A helical aspartate lay at the heart of the site that this nanobody was designed to bind on [ribosomal protein uS5]-alanine N-acetyltransferase from Pseudomonadota. Nothing here was measured; all structures and outcomes were computed.

Target sequence: MNPLFPTHGITTERLTLHAAHPRHAQDLQTHLVQNRAYLQPWEPTRDDDFFELGAITQRLEAMAEKTTSGEALHLLILRDDRIIGSCNFSNIVRGAFEACHLGYALDETAQGQGLMRQALSAAIDYVFAEMKLHRIMANYRPENQRSARLLERLGFEREGHARAYLKINGVWADHVLTSLINPTNGDA

Starting nanobody sequence: EVQLLESGGGEVQPGGSLRLSCAASGFTLRKYSMSWYRQAPGKQREWVSHIFLTGFTSYAESVKGRFTISRDNAKNTLYLQMSSLRAEDTAVYYCARARYPDITTADVWGQGTLVTVKP

Structure prediction before any mutation:
């Protein structure tokens, strides 16, 4: 059975993680609009419609539904009751695979303070301990040294190089492939 | 049965160091996030430090830079290395097993070990 993410969130030293939900729509809109230019080089191109409140609400409804069903875990990262980023575990496949993909983003002003490592450490612990997944995959553009260092410090290991993995800014971009294995899976 | 047993407390001068140990039995320590808490006389128990499955560590602001949490999975033991100790660090120190990777959800507690920092 898929566990329910705690309704009051998960509290770390400096952050709280909450499951994405339509009640966050306005705060998420603010976050996305304020960070649009900063994030755009690292993400697929977004039309203006993407930032509309109605569209954001519909995406949050879908995210909440997938989180409840166990197809994904979509988390918002909050500091002082403000959204400063997100982390998303997607493409959860059970059975012989027991794995997922991790994506994350953090506000420009929140960079360089260890906040994403703190958030991801808590989120990964939940995915491994409560959802009991075996493996998390995370991929990044080769020039994204911030992600490379972060994933390395979290214990992700490089597995390969994906050619023309995503179209970003009109260009099909290569990605480095990494994974993290649940440390408790072989123990018993 | 599940147990946590703290040791290593004692008297120390200001500026001194102590290493606390917490032996776990009845469960595999590395399968859980682990924390240290403390309770000074007449005060509420407060969170001190936490170690995640990934090995990431976090600390209360009052101890940051002076205390280090660690674990030895082969010995099934959690540690708290304390240095630059101050009078306000006097407390009973408890190790705890976290229910979630959350500093508020401990579900198994040790009996505590007393640390006294004397003038």
């Amino acid at each position: 059975m898929n566990p329910l993410f705690p309704t009051h969130g998960i509290t770390t030293e400096r952050l709280t993680l909450h499951a994405a939900h339509p009640r966050h729509a306005q705060d998420l809109q603010t976050h996305l609009v304020q960070n649009r230019a900063y994030l755009q080089p690292w993400e697929p191109t977004r039309d203006d419609d993407f930032f509309e409140l109605g569209a954001i609400t519909q995406r949050l409804e879908a995210m909440a539904e997938k989180t409840t069903s166990g197809e994904a875990l979509h988390l918002l990262i909050l500091r002082d009751d403000r959204i400063i980023g997100s982390c998303n575990f997607s493409n959860i496949v059970r059975g012989a695979f027991e794995a997922c993909h991790l994506g994350y983003a953090l506000d420009e002003t929140a960079q360089g303070q260890g906040l994403m490592r703190q958030a991801l450490s808590a989120a990964i612990d939940y995915v491994f301990a409560e959802m009991k997944l075996h493996r998390i995959m995370a991929n990044y553009r080769p020039e994204n040294q911030r992600s490379a260092r972060l994933l390395e410090r979290l214990g992700f290991e490089r597995e390969g190089h994906a050619r023309a993995y995503l179209k970003i800014n009109g260009v099909w971009a290569d990605h480095v492939l990494t994974s993290l294995i649940n440390p408790t899976n072989g123990d018993a | 049965e599940v147990q946590l047993l703290e040791s290593g407390g004692g008297e120390v001068q200001p500026g001194g160091s102590l290493r606390l140990s917490c032996a776990a039995s009845g469960f595999t320590l590395r399968k859980y996030s682990m924390s240290w808490y403390r309770q000074a006389p007449g005060k509420q128990r407060e969170w001190v430090s936490h170690i995640f499955l990934t090995g990431f560590t976090s600390y209360a602001e009052s101890v940051k830079g002076r205390f280090t949490i660690s674990r030895d999975n082969a010995k099934n033991t959690l540690y708290l290395q304390m240095s630059s100790l101050r009078a306000e660090d006097t407390a009973v120190y408890y190790c705890a097993r976290a229910r979630y990777p959350d500093i508020t959800t401990a579900d198994v507690w040790g009996q505590g070990t007393l640390v006294t920092v004397k003038p």

Residues were numbered sequentially along each chain, not by an antibody scheme. The aspartate, target Asp125, met all three of the binder's complementarity-determining regions (CDRs). CDR2 lay along its helix, CDR3 reached from there to the target strand spanning Ile10 to Thr12, and the binder's framework approached target Glu13 in the adjoining loop.

## Trial 1: L53N

Binder Leu53, in CDR2, rested against target Asp125 and Ala129 and hydrogen-bonded to the aspartate through its backbone. With asparagine there, computed binding went down sharply. The variant could not be placed reliably on the target, suggesting that a polar amide was a poor substitute for leucine's nonpolar surface.

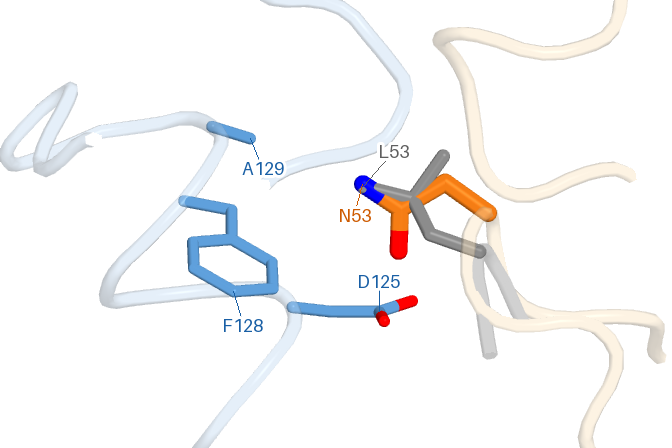
L53N laid onto the earlier pose, with the old side chain gray, the new one orange and target Asp125, Phe128 and Ala129 blue. Only one of the repeated predictions is pictured each time, with dashes for its possible hydrogen bonds; the text goes by what most predictions agree on, which may be fewer bonds.

## Trial 2: L53H

Histidine next replaced the same leucine beside target Asp125 and Ala129. The result was a large predicted loss, with no dependable binding mode. Both replacements were more polar than leucine and differently shaped, so this position probably needed an aliphatic fit.

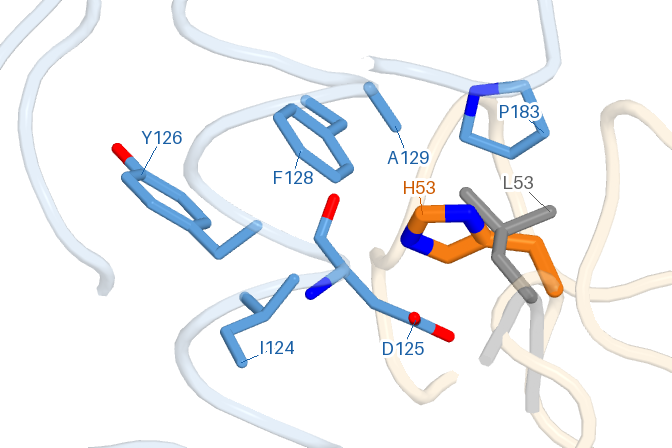
L53H laid onto the earlier pose, near target Asp125, Phe128 and Ala129.

## Trial 3: T54G

This substitution removed the side chain of CDR2 Thr54, which touched target Ile124. The calculation strongly disfavored it and left the binder's placement uncertain. Lost packing, a more flexible loop or both may have been responsible.

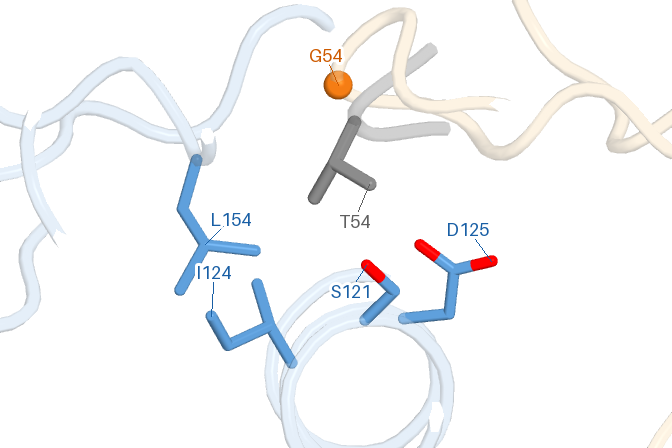
T54G with target Ser121, Ile124, Asp125 and Leu154.

## Trial 4: F52Y

A hydroxyl was added to CDR2 Phe52, whose ring lay across target Ser121, Ala122 and Asp125. The variant was a better predicted binder and became the running best. Tyr52 touched the same residues, so the contacts did not explain the gain, although a hydroxyl may have suited this partly polar surface.

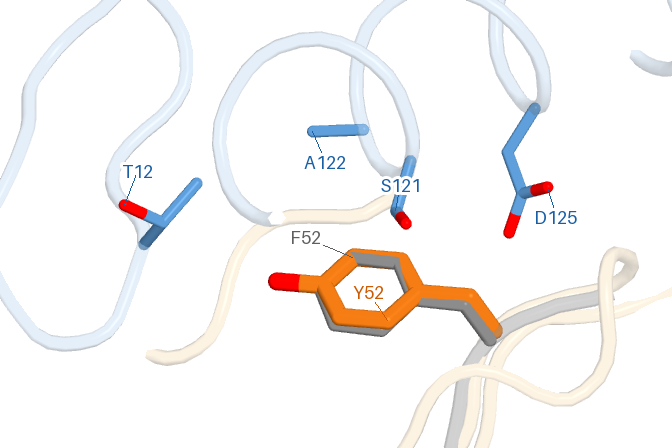
F52Y with target Thr12, Ser121, Ala122 and Asp125.

## Trial 5: S33G

Binder Ser33, in CDR1, formed a hydrogen bond to target Asp125. When it became glycine, computed binding went up, and the running best became F52Y+S33G.

Gly33 only grazed the aspartate. Binder Thr54 lost its backbone hydrogen bond to Asp125 but gained a hydrogen bond to target Ser121 and packing against Ser121 and Leu154. A salt bridge between binder Arg99 and target Glu130 also disappeared. Removing the serine side chain may have let CDR2 settle more favorably on the helix.

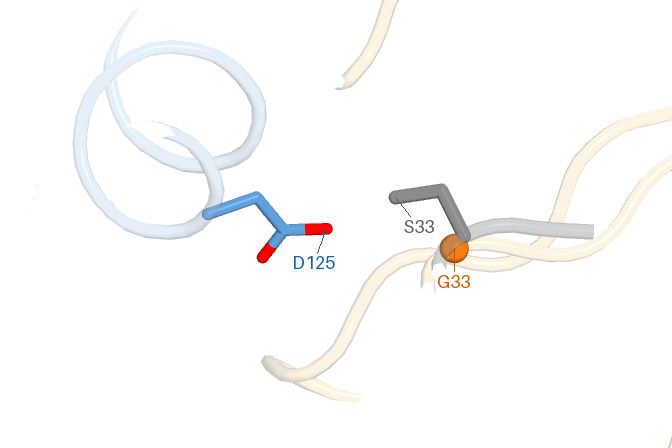
S33G with target Asp125.

## Trial 6: Y100N

Asparagine replaced CDR3 Tyr100, which contacted target Pro6, Tyr126 and Glu130. Computed binding was essentially unchanged, and the substitution was not kept. Asn100 retained only the Pro6 contact, while binder Pro101 lost touch with target Ile10 and Ala122. The contacts did not reveal why these losses were tolerated.

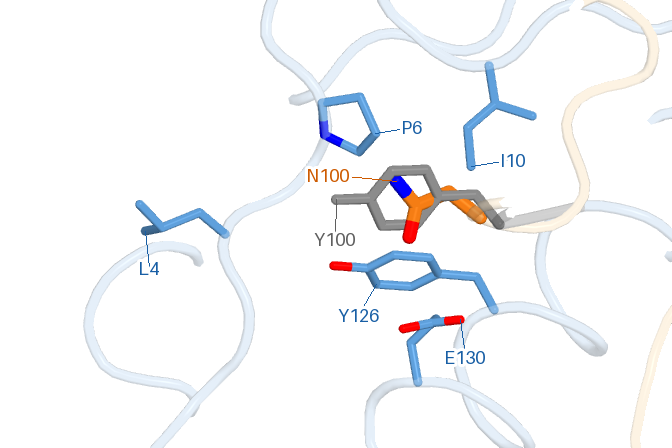
Y100N with target Pro6, Ile10, Tyr126 and Glu130.

## Trial 7: Y52R

Binder Tyr52, lying over target Ser121, Ala122 and Asp125, was changed to arginine. This variant was expected to be a much weaker binder than the running best.

Arg52 kept those neighbors and formed a salt bridge with Asp125, but the nanobody shifted. Binder Tyr100 left target Pro6 and hydrogen-bonded to Asp125, while binder Trp47 and Ser58 parted from target Glu13. An aromatic ring apparently seated the binder better than a complementary charge did.

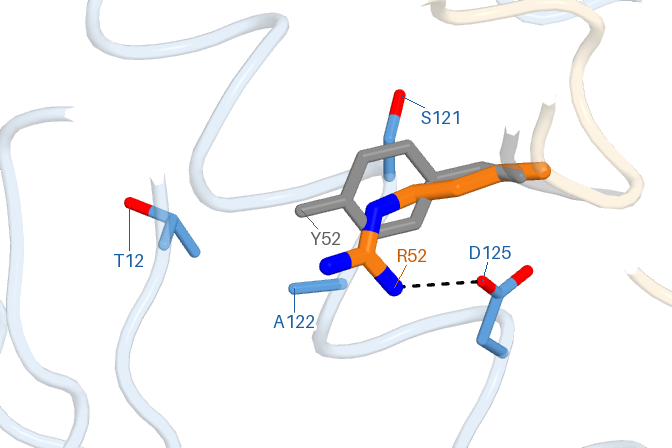
Y52R with target Thr12, Ser121, Ala122 and Asp125.

## Trial 8: D102M

CDR3 Asp102 sat against target Ile10 and Thr11 and hydrogen-bonded to the Thr11 backbone. Methionine brought a large predicted loss. It found no stable partner, and binder Trp47, Tyr100 and Pro101 also lost contacts. The aspartate's hydrogen bond had probably helped tether CDR3 to the strand.

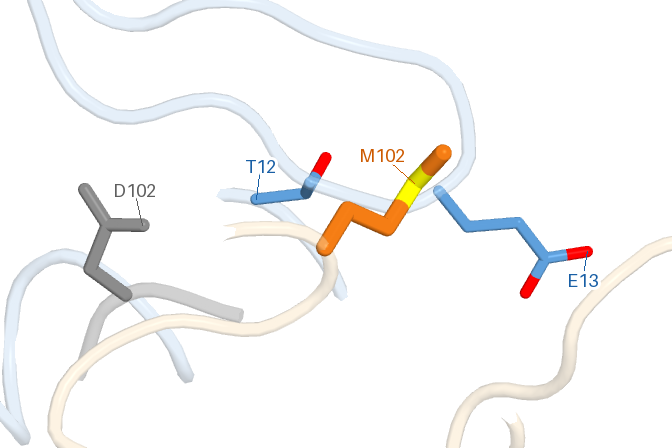
D102M, with the old binder laid onto the new pose, near target Thr12 and Glu13.

## Trial 9: I103E

Glutamate replaced CDR3 Ile103, which touched target Thr11 and Thr12 and shared a backbone-to-backbone hydrogen bond with Thr11. Computed binding fell steeply. Glu103 made no lasting contact, the binder moved, and its Tyr100 separated from target Pro6 and Glu130. The backbone pairing seemed to depend on a side chain that could lie against the strand without burying a charge.

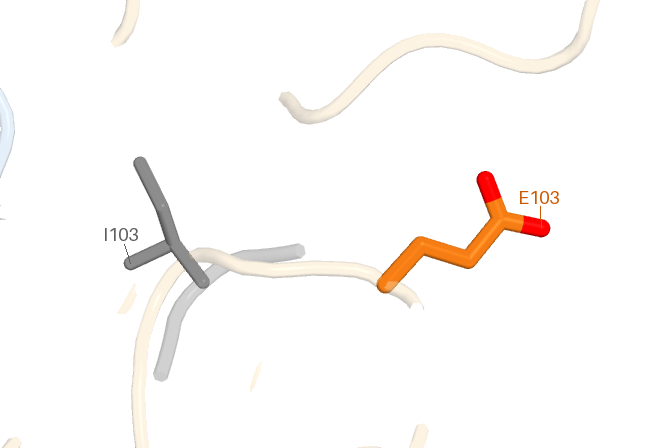
I103E, with the old binder laid onto the new pose and no target residue close enough to draw.

## Trial 10: T104A

CDR3 Thr104, which leaned on target Thr11, was shortened to alanine. This made a far poorer predicted binder. Ala104 did not hold contact with the target, and binder Tyr100 again lost target Pro6 and Glu130, although binder Tyr59 gained a backbone hydrogen bond to target Glu13. Threonine may have helped position the whole loop.

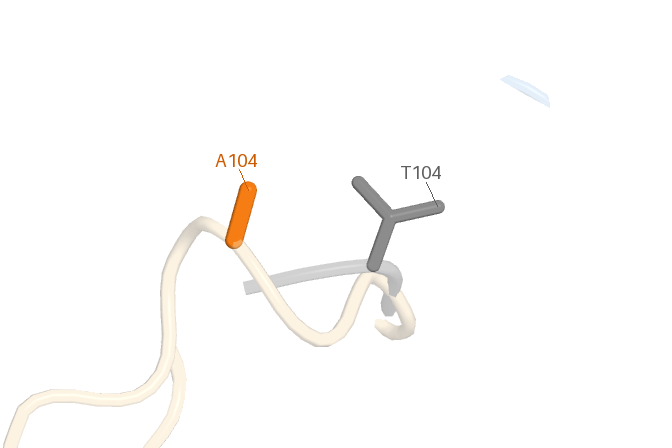
T104A, with the old binder laid onto the new pose and no target residue within drawing range.

## Trial 11: D102E

Binder Asp102, the hydrogen-bond partner of the target Thr11 backbone, was lengthened to glutamate. The substitution was heavily disfavored by the calculation. Glu102 had no persistent contact, and binder Tyr100 and Pro101 lost some of their packing. Charge alone appeared insufficient, probably because the carboxylate had to sit at aspartate's shorter reach.

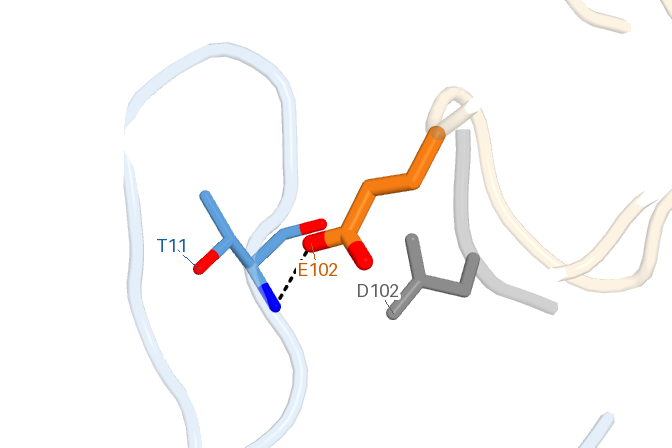
D102E, with the old binder laid onto the new pose, near target Thr11.

## Trial 12: S58K

Lysine replaced CDR2 Ser58, which lay against target Glu13. A large predicted loss followed, and no reliable arrangement of the complex emerged. Although its charge complemented the glutamate, lysine may have been too long for the available space.

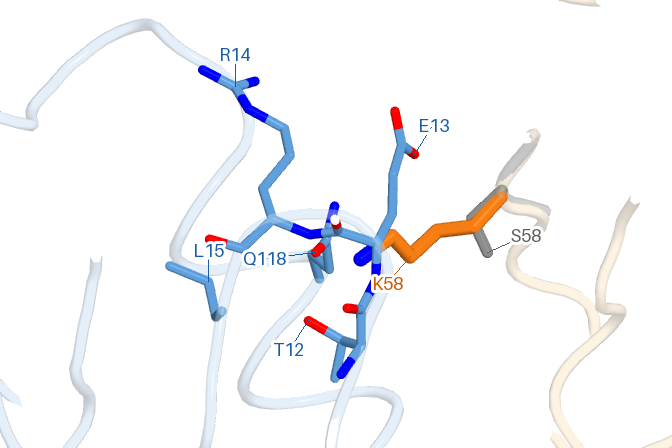
S58K laid onto the earlier pose, near target Thr12, Glu13, Arg14 and Gln118.

## Trial 13: D102A

Alanine removed the carboxylate of binder Asp102 from its place beside target Ile10 and Thr11. Computed binding went far down. Ala102 still touched Ile10 but lost Thr11 and the hydrogen bond. Together with methionine and glutamate, this pointed to a need for a precisely placed hydrogen-bond acceptor.

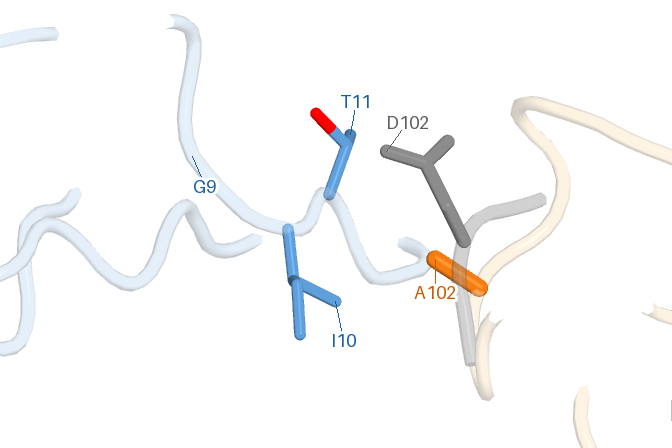
D102A with target Gly9, Ile10 and Thr11.

## Trial 14: T54Y

In the running best, Thr54 hydrogen-bonded to target Ser121 and nestled against target Ile124 and Leu154. The tyrosine variant was expected to be a far weaker binder, and its position on the target was unresolved. Since glycine had also fared badly, the space probably suited a small side chain better than either a ring or none.

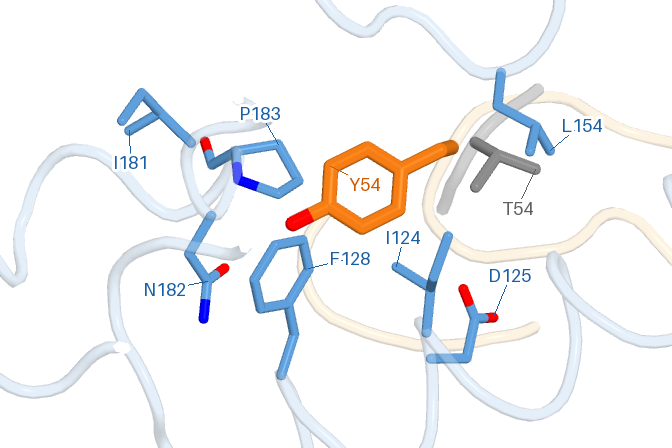
T54Y laid onto the earlier pose, near target Ile124, Phe128, Leu154 and Pro183.

## Trial 15: Y100F

The hydroxyl was removed from binder Tyr100, the neighbor of target Pro6, Tyr126 and Glu130. The variant was a poorer predicted binder. Phe100 kept the same contacts, which therefore offered no explanation. Because asparagine had been tolerated, a polar group may have mattered more here than the ring.

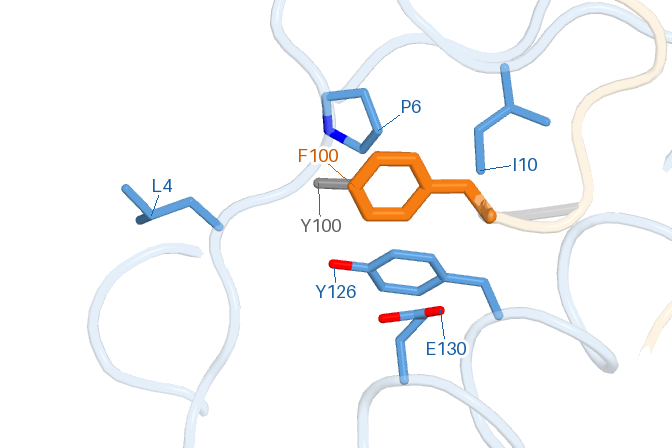
Y100F with target Pro6, Ile10, Tyr126 and Glu130.

## Trial 16: P101G

Glycine replaced CDR3 Pro101, which sat among target Ile10, Ala122, Asp125 and Tyr126. This gave a predicted gain and was carried into the running best. Gly101 only brushed the target, but binder Tyr100 reached target Ile10 and binder Arg99 regained its salt bridge with target Glu130. Removing the rigid ring may have freed these neighbors to fit more closely.

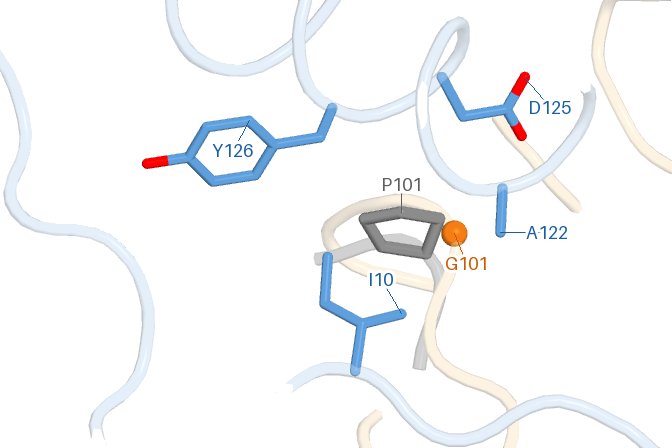
P101G with target Ile10, Ala122, Asp125 and Tyr126.

## Trial 17: Y59F

CDR2 Tyr59, in only marginal contact with target Glu13, became phenylalanine. The calculation showed no clear preference, so tyrosine was retained. Phe59 was similarly peripheral, suggesting that the hydroxyl contributed little.

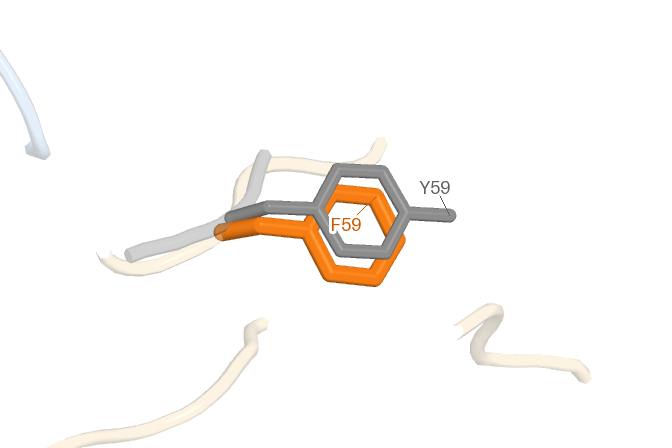
Y59F, with no target residue near enough to draw.

## What the predictions favored

The best design overall was S33G+F52Y+P101G, a far better predicted binder than the starting nanobody, with a confidently modelled interface.

Its sequence: EVQLLESGGGEVQPGGSLRLSCAASGFTLRKYGMSWYRQAPGKQREWVSHIYLTGFTSYAESVKGRFTISRDNAKNTLYLQMSSLRAEDTAVYYCARARYGDITTADVWGQGTLVTVKP

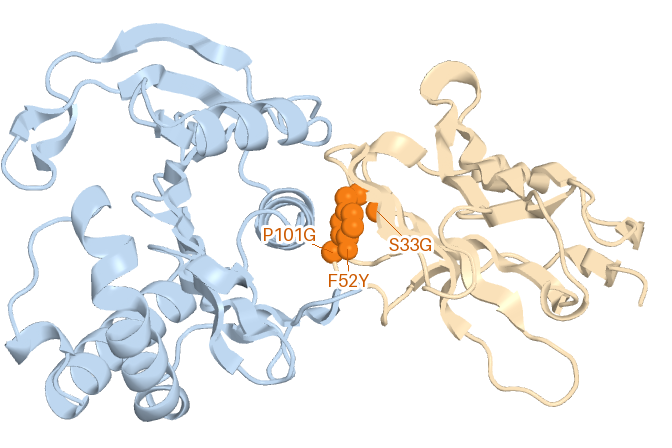
The whole final complex, with the target pale blue, the binder pale orange and the side chains that differ from the start as orange spheres.

Along the target's Asp125 helix, the predictions favored an aromatic residue at binder position 52, preferably tyrosine, followed by aliphatic Leu53 and small, hydrogen-bonding Thr54. At the target strand around Thr11, they favored binder Asp102 as a short hydrogen-bond acceptor, with branched Ile103 and Thr104 supplying the packing. Glycine was preferred at binder positions 33 and 101, apparently because it let other residues engage, and position 100 did best with a polar group, as in tyrosine or asparagine.

Binder Phe56 on the helix and Trp47 beside target Glu13 also formed part of the modelled interface, as did salt bridges from binder Lys31, Lys64 and Arg99 to target Asp187, Glu13 and Glu130, respectively. None of these positions was varied.

The predictions argued against polar replacements for binder Leu53, removing or greatly enlarging the Thr54 side chain, phenylalanine at position 100, and disturbing Asp102 through Thr104. They also disfavored long, positively charged side chains at binder positions 52 and 58, even though each faced an acidic target residue.